# Tuning a minibinder against a universal stress protein

Target, a universal stress protein from a candidate division WOR-3 bacterium: MKKILLYLNEAQKETIELALMLAQTFSSRLYVLFCLNSDKIKDEETKDRLEDEGWQKLYDVEEKAFQREIKVSLLFFEGKPENLIYELTKSYEVDTIILNSLAELNLLELINKNKAKTIILK

Starting binder: MSEEEREELREFLIELAEALEREIERLSEQIREVSRAIREVIRAFEENGGENAEEVAAILEVLGRAKRFLQRERRFLELAEALARIRARRASQ

In silico complex, binder last:
Amino acid sequence: MKKILLYLNEAQKETIELALMLAQTFSSRLYVLFCLNSDKIKDEETKDRLEDEGWQKLYDVEEKAFQREIKVSLLFFEGKPENLIYELTKSYEVDTIILNSLAELNLLELINKNKAKTIILK
Amino acid sequence: MSEEEREELREFLIELAEALEREIERLSEQIREVSRAIREVIRAFEENGGENAEEVAAILEVLGRAKRFLQRERRFLELAEALARIRARRASQ
């Protein structure tokens, strides 16, 4: 387990802590992905607020990673999460994907498209 | 675009991504060092019973500004690396 992608949207505290524990245990590089779903954004003020909240969540994970000496990359993208996870997993050669089952994702699409091991927390 | 031109583009984009990755790592180390300094300042303040609050606040403001500056510089490089890698993968298709 060398490269872990954590899908951060709607991730529970337990999901984030699992990703950190695995990255620390295996000395993995952690890619933390926050996706902004523009389909649900009605105005610019709301988009700006959600972007700021997304970055704050990314920085919060990074602070916890610093305390565990985990290398992190913070990825913020606008688009469909399934497509972004696929593209980034392939492009960074991620071998493990961690996400929460409560995330609004098409899990069959993710599993079918990705060679990476997918760990789903309920 | 010829197959040779696609391979040259792919190689260029990977080299660019690797250079961006190295710069991102340097910035991430600087951000980590500033984060550590912030934690140490807060710990020392608490250990001293909250003495010198005005001076401590000024130090934290300077460190906070430095951290935010480094984070914003890194955001652009993270995006550029990701896009370079995505384009490199697509060039091989």

The target site spans a helix carrying W55, Y59, E62, E63 and F66, strands carrying R29, S73, L74 and F77, and a helical stretch from E87 to Y92. Two binder helices lie against it. Nothing here has been assayed: all structures and binding effects are model predictions.

Each variant is made from, and compared with, the working design, meaning the best so far. Residues belong to the binder unless marked as the target's.

## 1. I31L/Q71W

I31 in helix 1 rests against target F66, and Q71 in helix 2 against target Y59. What does I31L/Q71W do?

Result: Predicted binding is weaker. Both contacts persist and W71 adds a hydrogen bond to target E62, but E78 loses touch with target S73. The bulky tryptophan may shift the helix, though either mutation could be responsible.

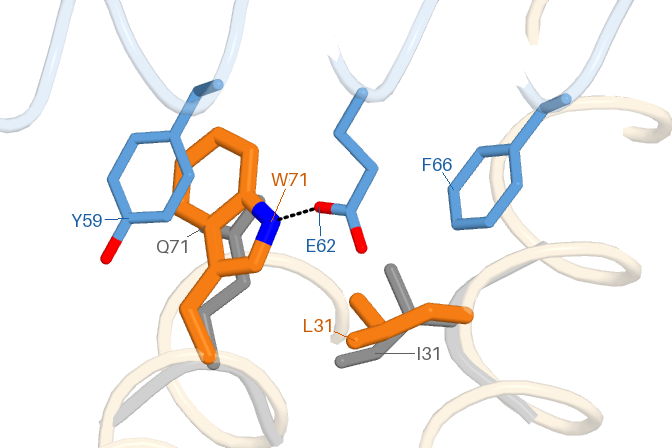
I31L/Q71W with target Y59, E62 and F66, showing old side chains in gray, new ones in orange and target residues in blue. These views use one predicted model apiece and draw its polar contacts as dashes; a bond that most other predictions lack is treated as absent in the text.

## 2. E25K/R75Y

E25 in helix 1 forms a salt bridge with target R29, while R75 in helix 2 touches target W55 and hydrogen-bonds to target Y59. How does E25K/R75Y fare?

Result: It underperforms badly in silico, and the binder cannot be placed reliably. Lysine may repel target R29, but the tyrosine's share is unknown.

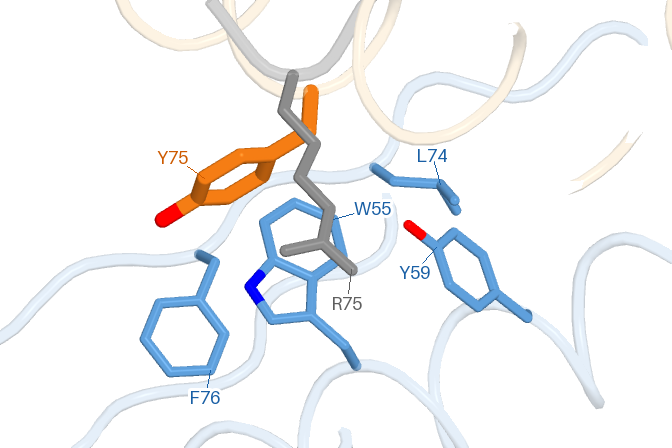
R75Y overlaid on the working design's pose, with target W55, Y59, L74 and F76.

## 3. I42K

I42 in helix 1 makes no lasting contact with the target. What follows from adding a charge with I42K?

Result: The predicted effect is neutral. Lysine finds no partner either, probably because it is too far away.

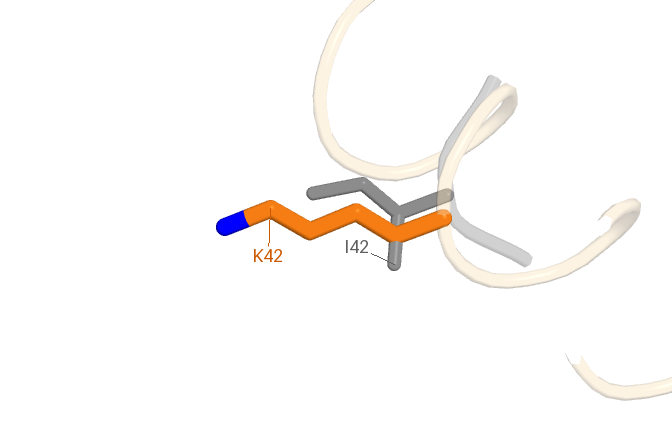
I42K, with no target residue near enough to draw.

## 4. S35N

S35 in helix 1 hydrogen-bonds to target E63 and sits against target F66. What does the larger amide of S35N do?

Result: Predicted binding is much weaker. N35 keeps the hydrogen bond but leaves target F66, and K67 loses its salt bridge to target E63. Asparagine may be too large for this spot.

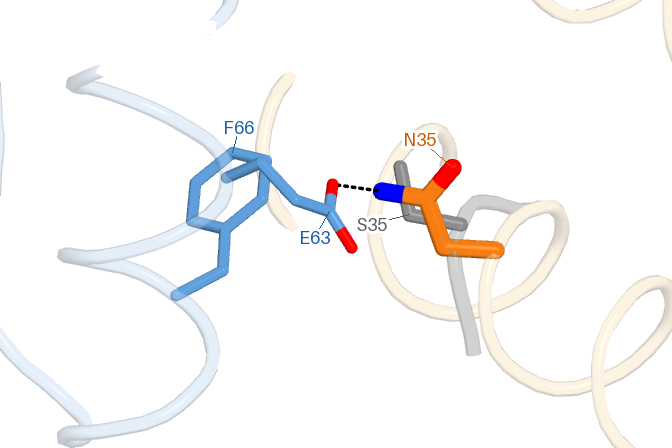
S35N with target E63 and F66.

## 5. E25D/R75A

E25 pairs with target R29, and R75 meets target W55 and Y59. What happens when E25D/R75A shortens both?

Result: The variant outperforms the start in silico and becomes the working design. D25 keeps the salt bridge and A75 still touches target W55, although the hydrogen bond to target Y59 goes, as does the contact of S35 with target F66. Shorter side chains may give up less freedom on binding, but neither mutation can be credited alone.

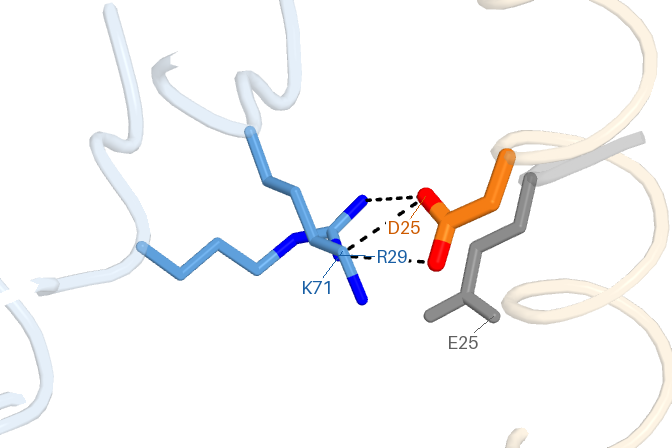
E25D with target R29 and K71.

## 6. R39N

R39 in helix 1 forms a salt bridge with target E63. What is the effect of removing its charge with R39N?

Result: Predicted binding is about the same. N39 has no stable target contact, suggesting that this bridge is dispensable, perhaps because S35 and K67 also engage target E63.

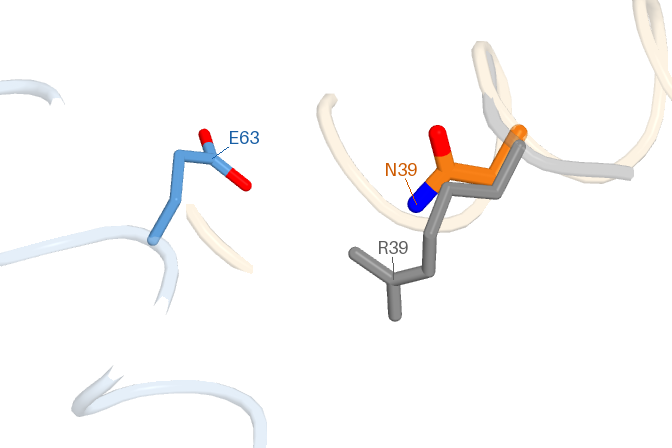
R39N with target E63.

## 7. E21R/Q71E

E21 in helix 1 lies against target R29 in a salt bridge, and Q71 touches target Y59. How does E21R/Q71E compare?

Result: The predicted effect is strongly negative, with no dependable binding geometry. Either new charge could be repelled, R21 by target R29 or E71 by the target's nearby glutamates.

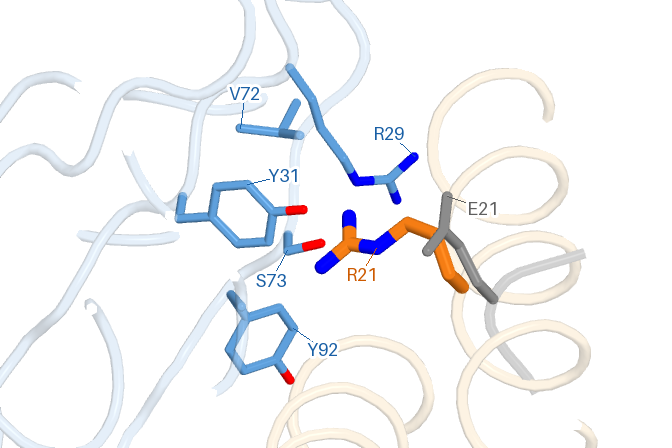
E21R overlaid on the working design's pose, with target R29, Y31, V72, S73 and Y92.

## 8. E78Q

E78 in helix 2 touches target S73 and hydrogen-bonds to the backbone of target L74. What does E78Q change?

Result: It performs on a par in silico. Q78 trades those interactions for packing against target L74, so the charge appears unnecessary when length is preserved.

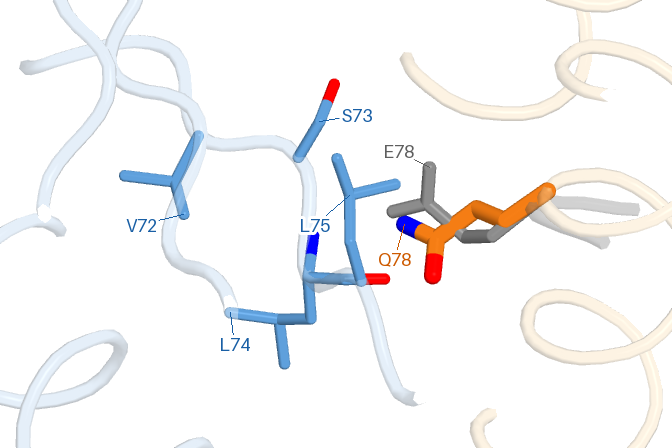
E78Q with target V72, S73, L74 and L75.

## 9. F69P

F69 in helix 2 has no regular partner on the target. What comes of F69P?

Result: Predicted binding is stronger, and F69P joins E25D/R75A in the working design. P69 has no target partner either, but S35 regains contact with target F66. Proline usually bends or breaks a helix and might adjust the fit, though the contacts do not establish this.

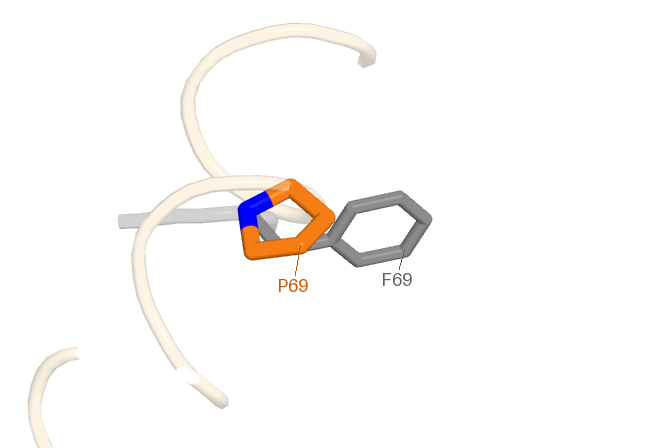
F69P, with no target residue near enough to draw.

## 10. R89F

R89 in helix 2 makes a salt bridge to target E87, touches target K90 and hydrogen-bonds to target S91. How does the aromatic swap R89F perform?

Result: Predicted binding is essentially unchanged. F89 lies against target K90 and S91, and this packing may offset the lost polar bonds.

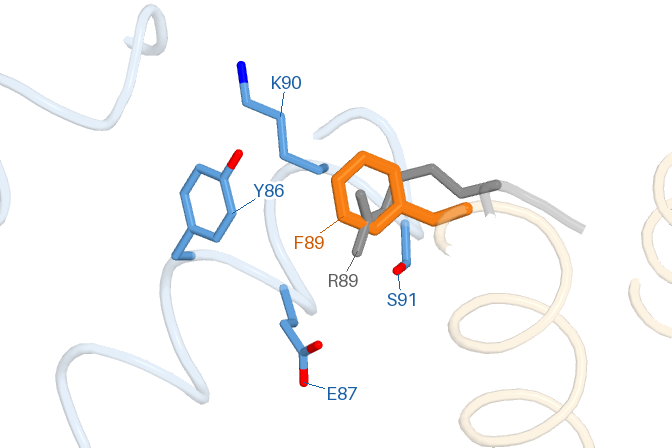
R89F with target Y86, E87, K90 and S91.

## 11. D25V

D25 pairs with target R29. What happens when D25V makes it hydrophobic?

Result: Predicted binding is far weaker. V25 disengages from the target, E21 loses its packing against target R29, and K67 loses its bridge to target E63. A new hydrogen bond from E78 to target S73 apparently cannot make up for the missing acid.

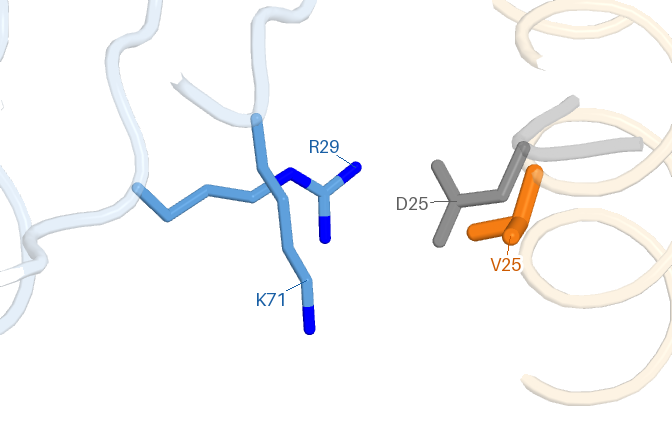
D25V with target R29 and K71.

## 12. E21S/A75S

E21 bridges to target R29, and A75 touches target W55. What does E21S/A75S do?

Result: The predicted effect is negative. S75 stays against target W55, whereas S21 only grazes target R29. The lost salt bridge is the likelier cause, though it is not isolated.

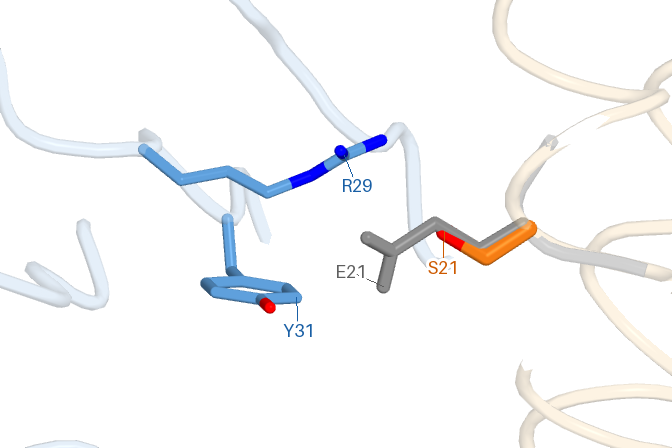
E21S with target R29 and Y31.

## 13. L13H/I31L

In helix 1, L13 has no consistent target contact and I31 meets target F66. How does L13H/I31L fare?

Result: The two designs are about level in silico. H13 finds no partner and L31 still meets target F66. S35 parts from target F66 and K67 loses its bridge to target E63, at no evident cost.

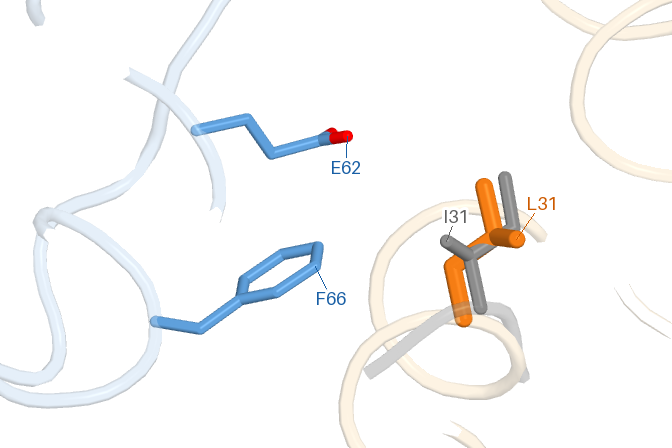
I31L with target E62 and F66.

## 14. I31L/Q71W

I31 and Q71 still touch target F66 and Y59, respectively. What does I31L/Q71W do now that E25D/F69P/R75A is present?

Result: It underperforms by a wide margin in silico, and its placement on the target is uncertain. As in variant 1, the new shapes may fit poorly against the target helix.

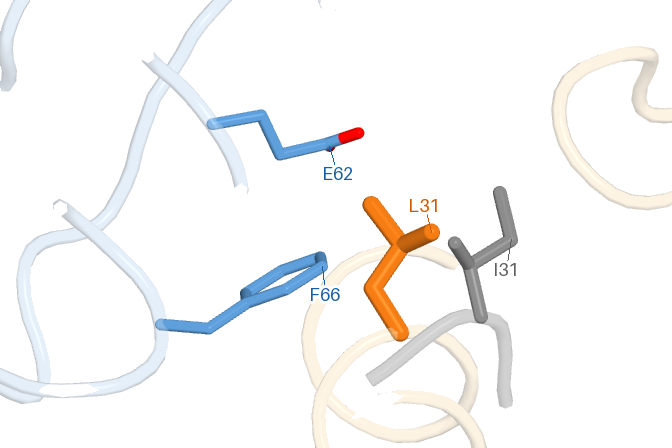
I31L overlaid on the working design's pose, with target E62 and F66.

## 15. I31L

I31L moves a branch in the side chain touching target F66. What is its effect alone?

Result: Predicted binding is much weaker, and no trustworthy complex emerges. Isoleucine's shape may matter, yet leucine is tolerated alongside L13H in variant 13, a difference the contacts leave unexplained.

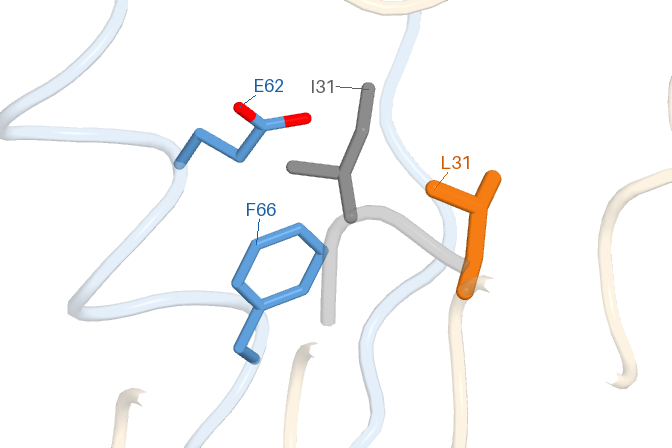
I31L overlaid on the working design's pose, beside target E62 and F66.

## 16. E21R/R89K

E21 pairs with target R29, while R89 engages target E87, K90 and S91. What follows from E21R/R89K?

Result: The predicted effect is sharply negative. R21 loses the salt bridge and sits near target K3, another positive charge, while K89 touches only target K90. Since R89F sheds the same polar bonds harmlessly, charge reversal at 21 is the main suspect.

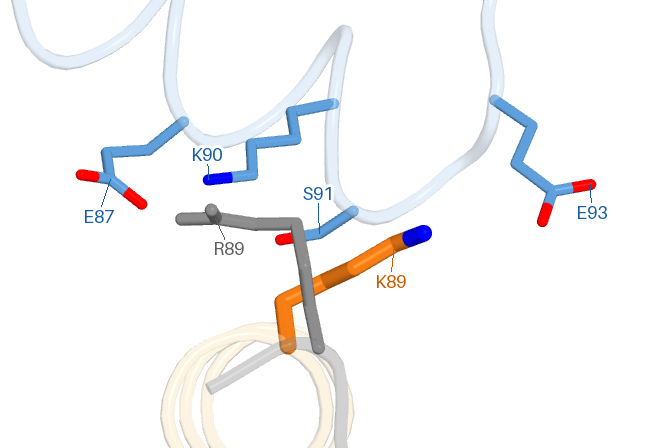
R89K with target E87, K90, S91 and E93.

## 17. D25Q

D25 offers target R29 a negative charge. How does the polar, neutral side chain of D25Q compare?

Result: Predicted binding is far weaker. Q25 merely brushes target K71, and packing is lost between E21 and target R29 and between R85 and target S91. Polarity seems a poor substitute for charge here.

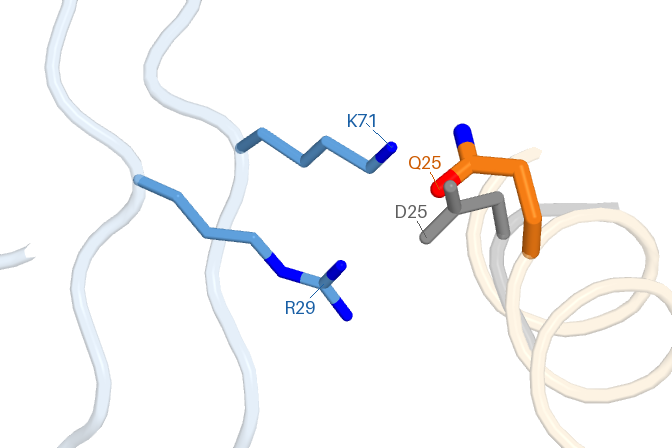
D25Q with target R29 and K71.

## 18. D25N/A82V

D25 bridges to target R29, and A82 in helix 2 nestles against target F77 and Y92, its backbone hydrogen-bonded to the latter. What does D25N/A82V do?

Result: The variant underperforms heavily in silico. N25 makes only a hydrogen bond to target R29. V82 adds contact with target L88 but loses its backbone bond, E78 loses its bond to target L74, and E21 its packing against target R29. Lost charge, crowding at 82 or both could explain this.

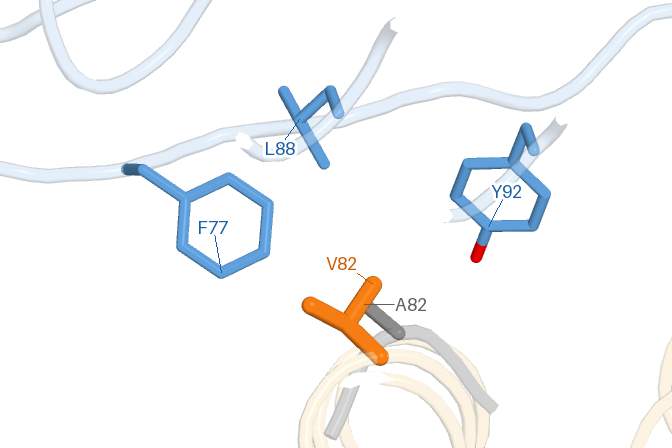
A82V with target F77, L88 and Y92.

## 19. E78D

E78 reaches target S73 and the backbone of target L74. What happens with E78D, which keeps the charge on a shorter side chain?

Result: Predicted binding is much weaker, and the binder has no well-defined position. Taken with E78Q, this suggests that reach matters more than charge.

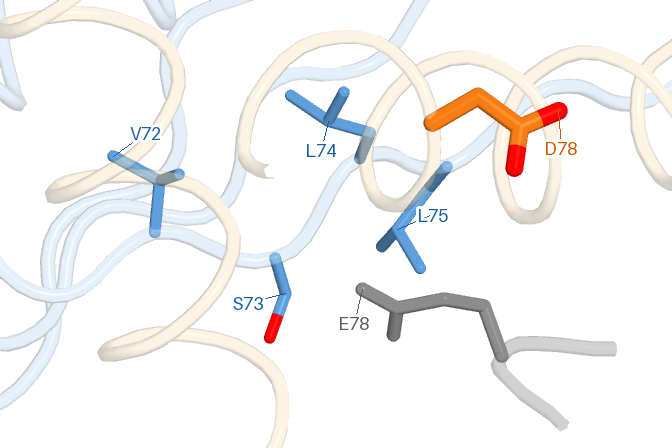
E78D overlaid on the working design's pose, with target V72, S73, L74 and L75.

## What the predictions favor

The best design carries E25D/F69P/R75A and outperforms the start in silico, with a confidently modelled interface.

Final binder: MSEEEREELREFLIELAEALEREIDRLSEQIREVSRAIREVIRAFEENGGENAEEVAAILEVLGRAKRPLQRERAFLELAEALARIRARRASQ

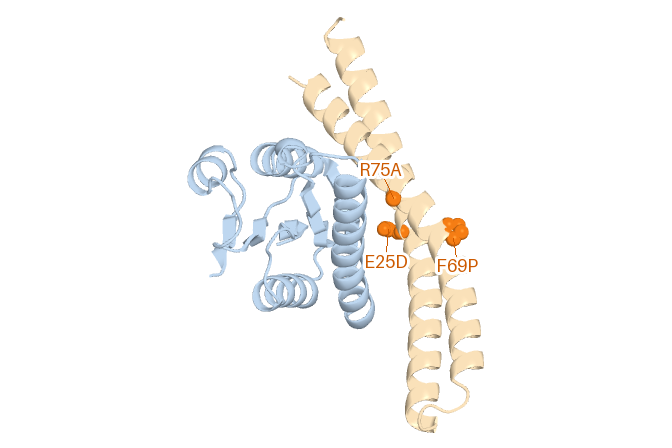
The final complex, with the target pale blue, the binder pale orange and the side chains of E25D/F69P/R75A as orange spheres.

On helix 1, the predictions favor acids at 21 and 25 facing target R29, and a small serine at 35 beside target E63 and F66. Isoleucine is the safer choice at 31, although the evidence on leucine is mixed.

On helix 2, they favor a side chain of glutamate or glutamine length at 78, reaching the target strand at L74. Alanine at 75 and 82 and glutamine at 71 appear to suit the target's aromatic residues, but these positions are only tested in paired mutations. Proline at 69 helps in this scaffold, presumably indirectly, while the salt bridges from 39 and 89 each look replaceable.

The predictions argue against neutralizing or reversing the acids near target R29, enlarging 35 or shortening 78. Even conservative swaps can carry a large predicted cost at this site.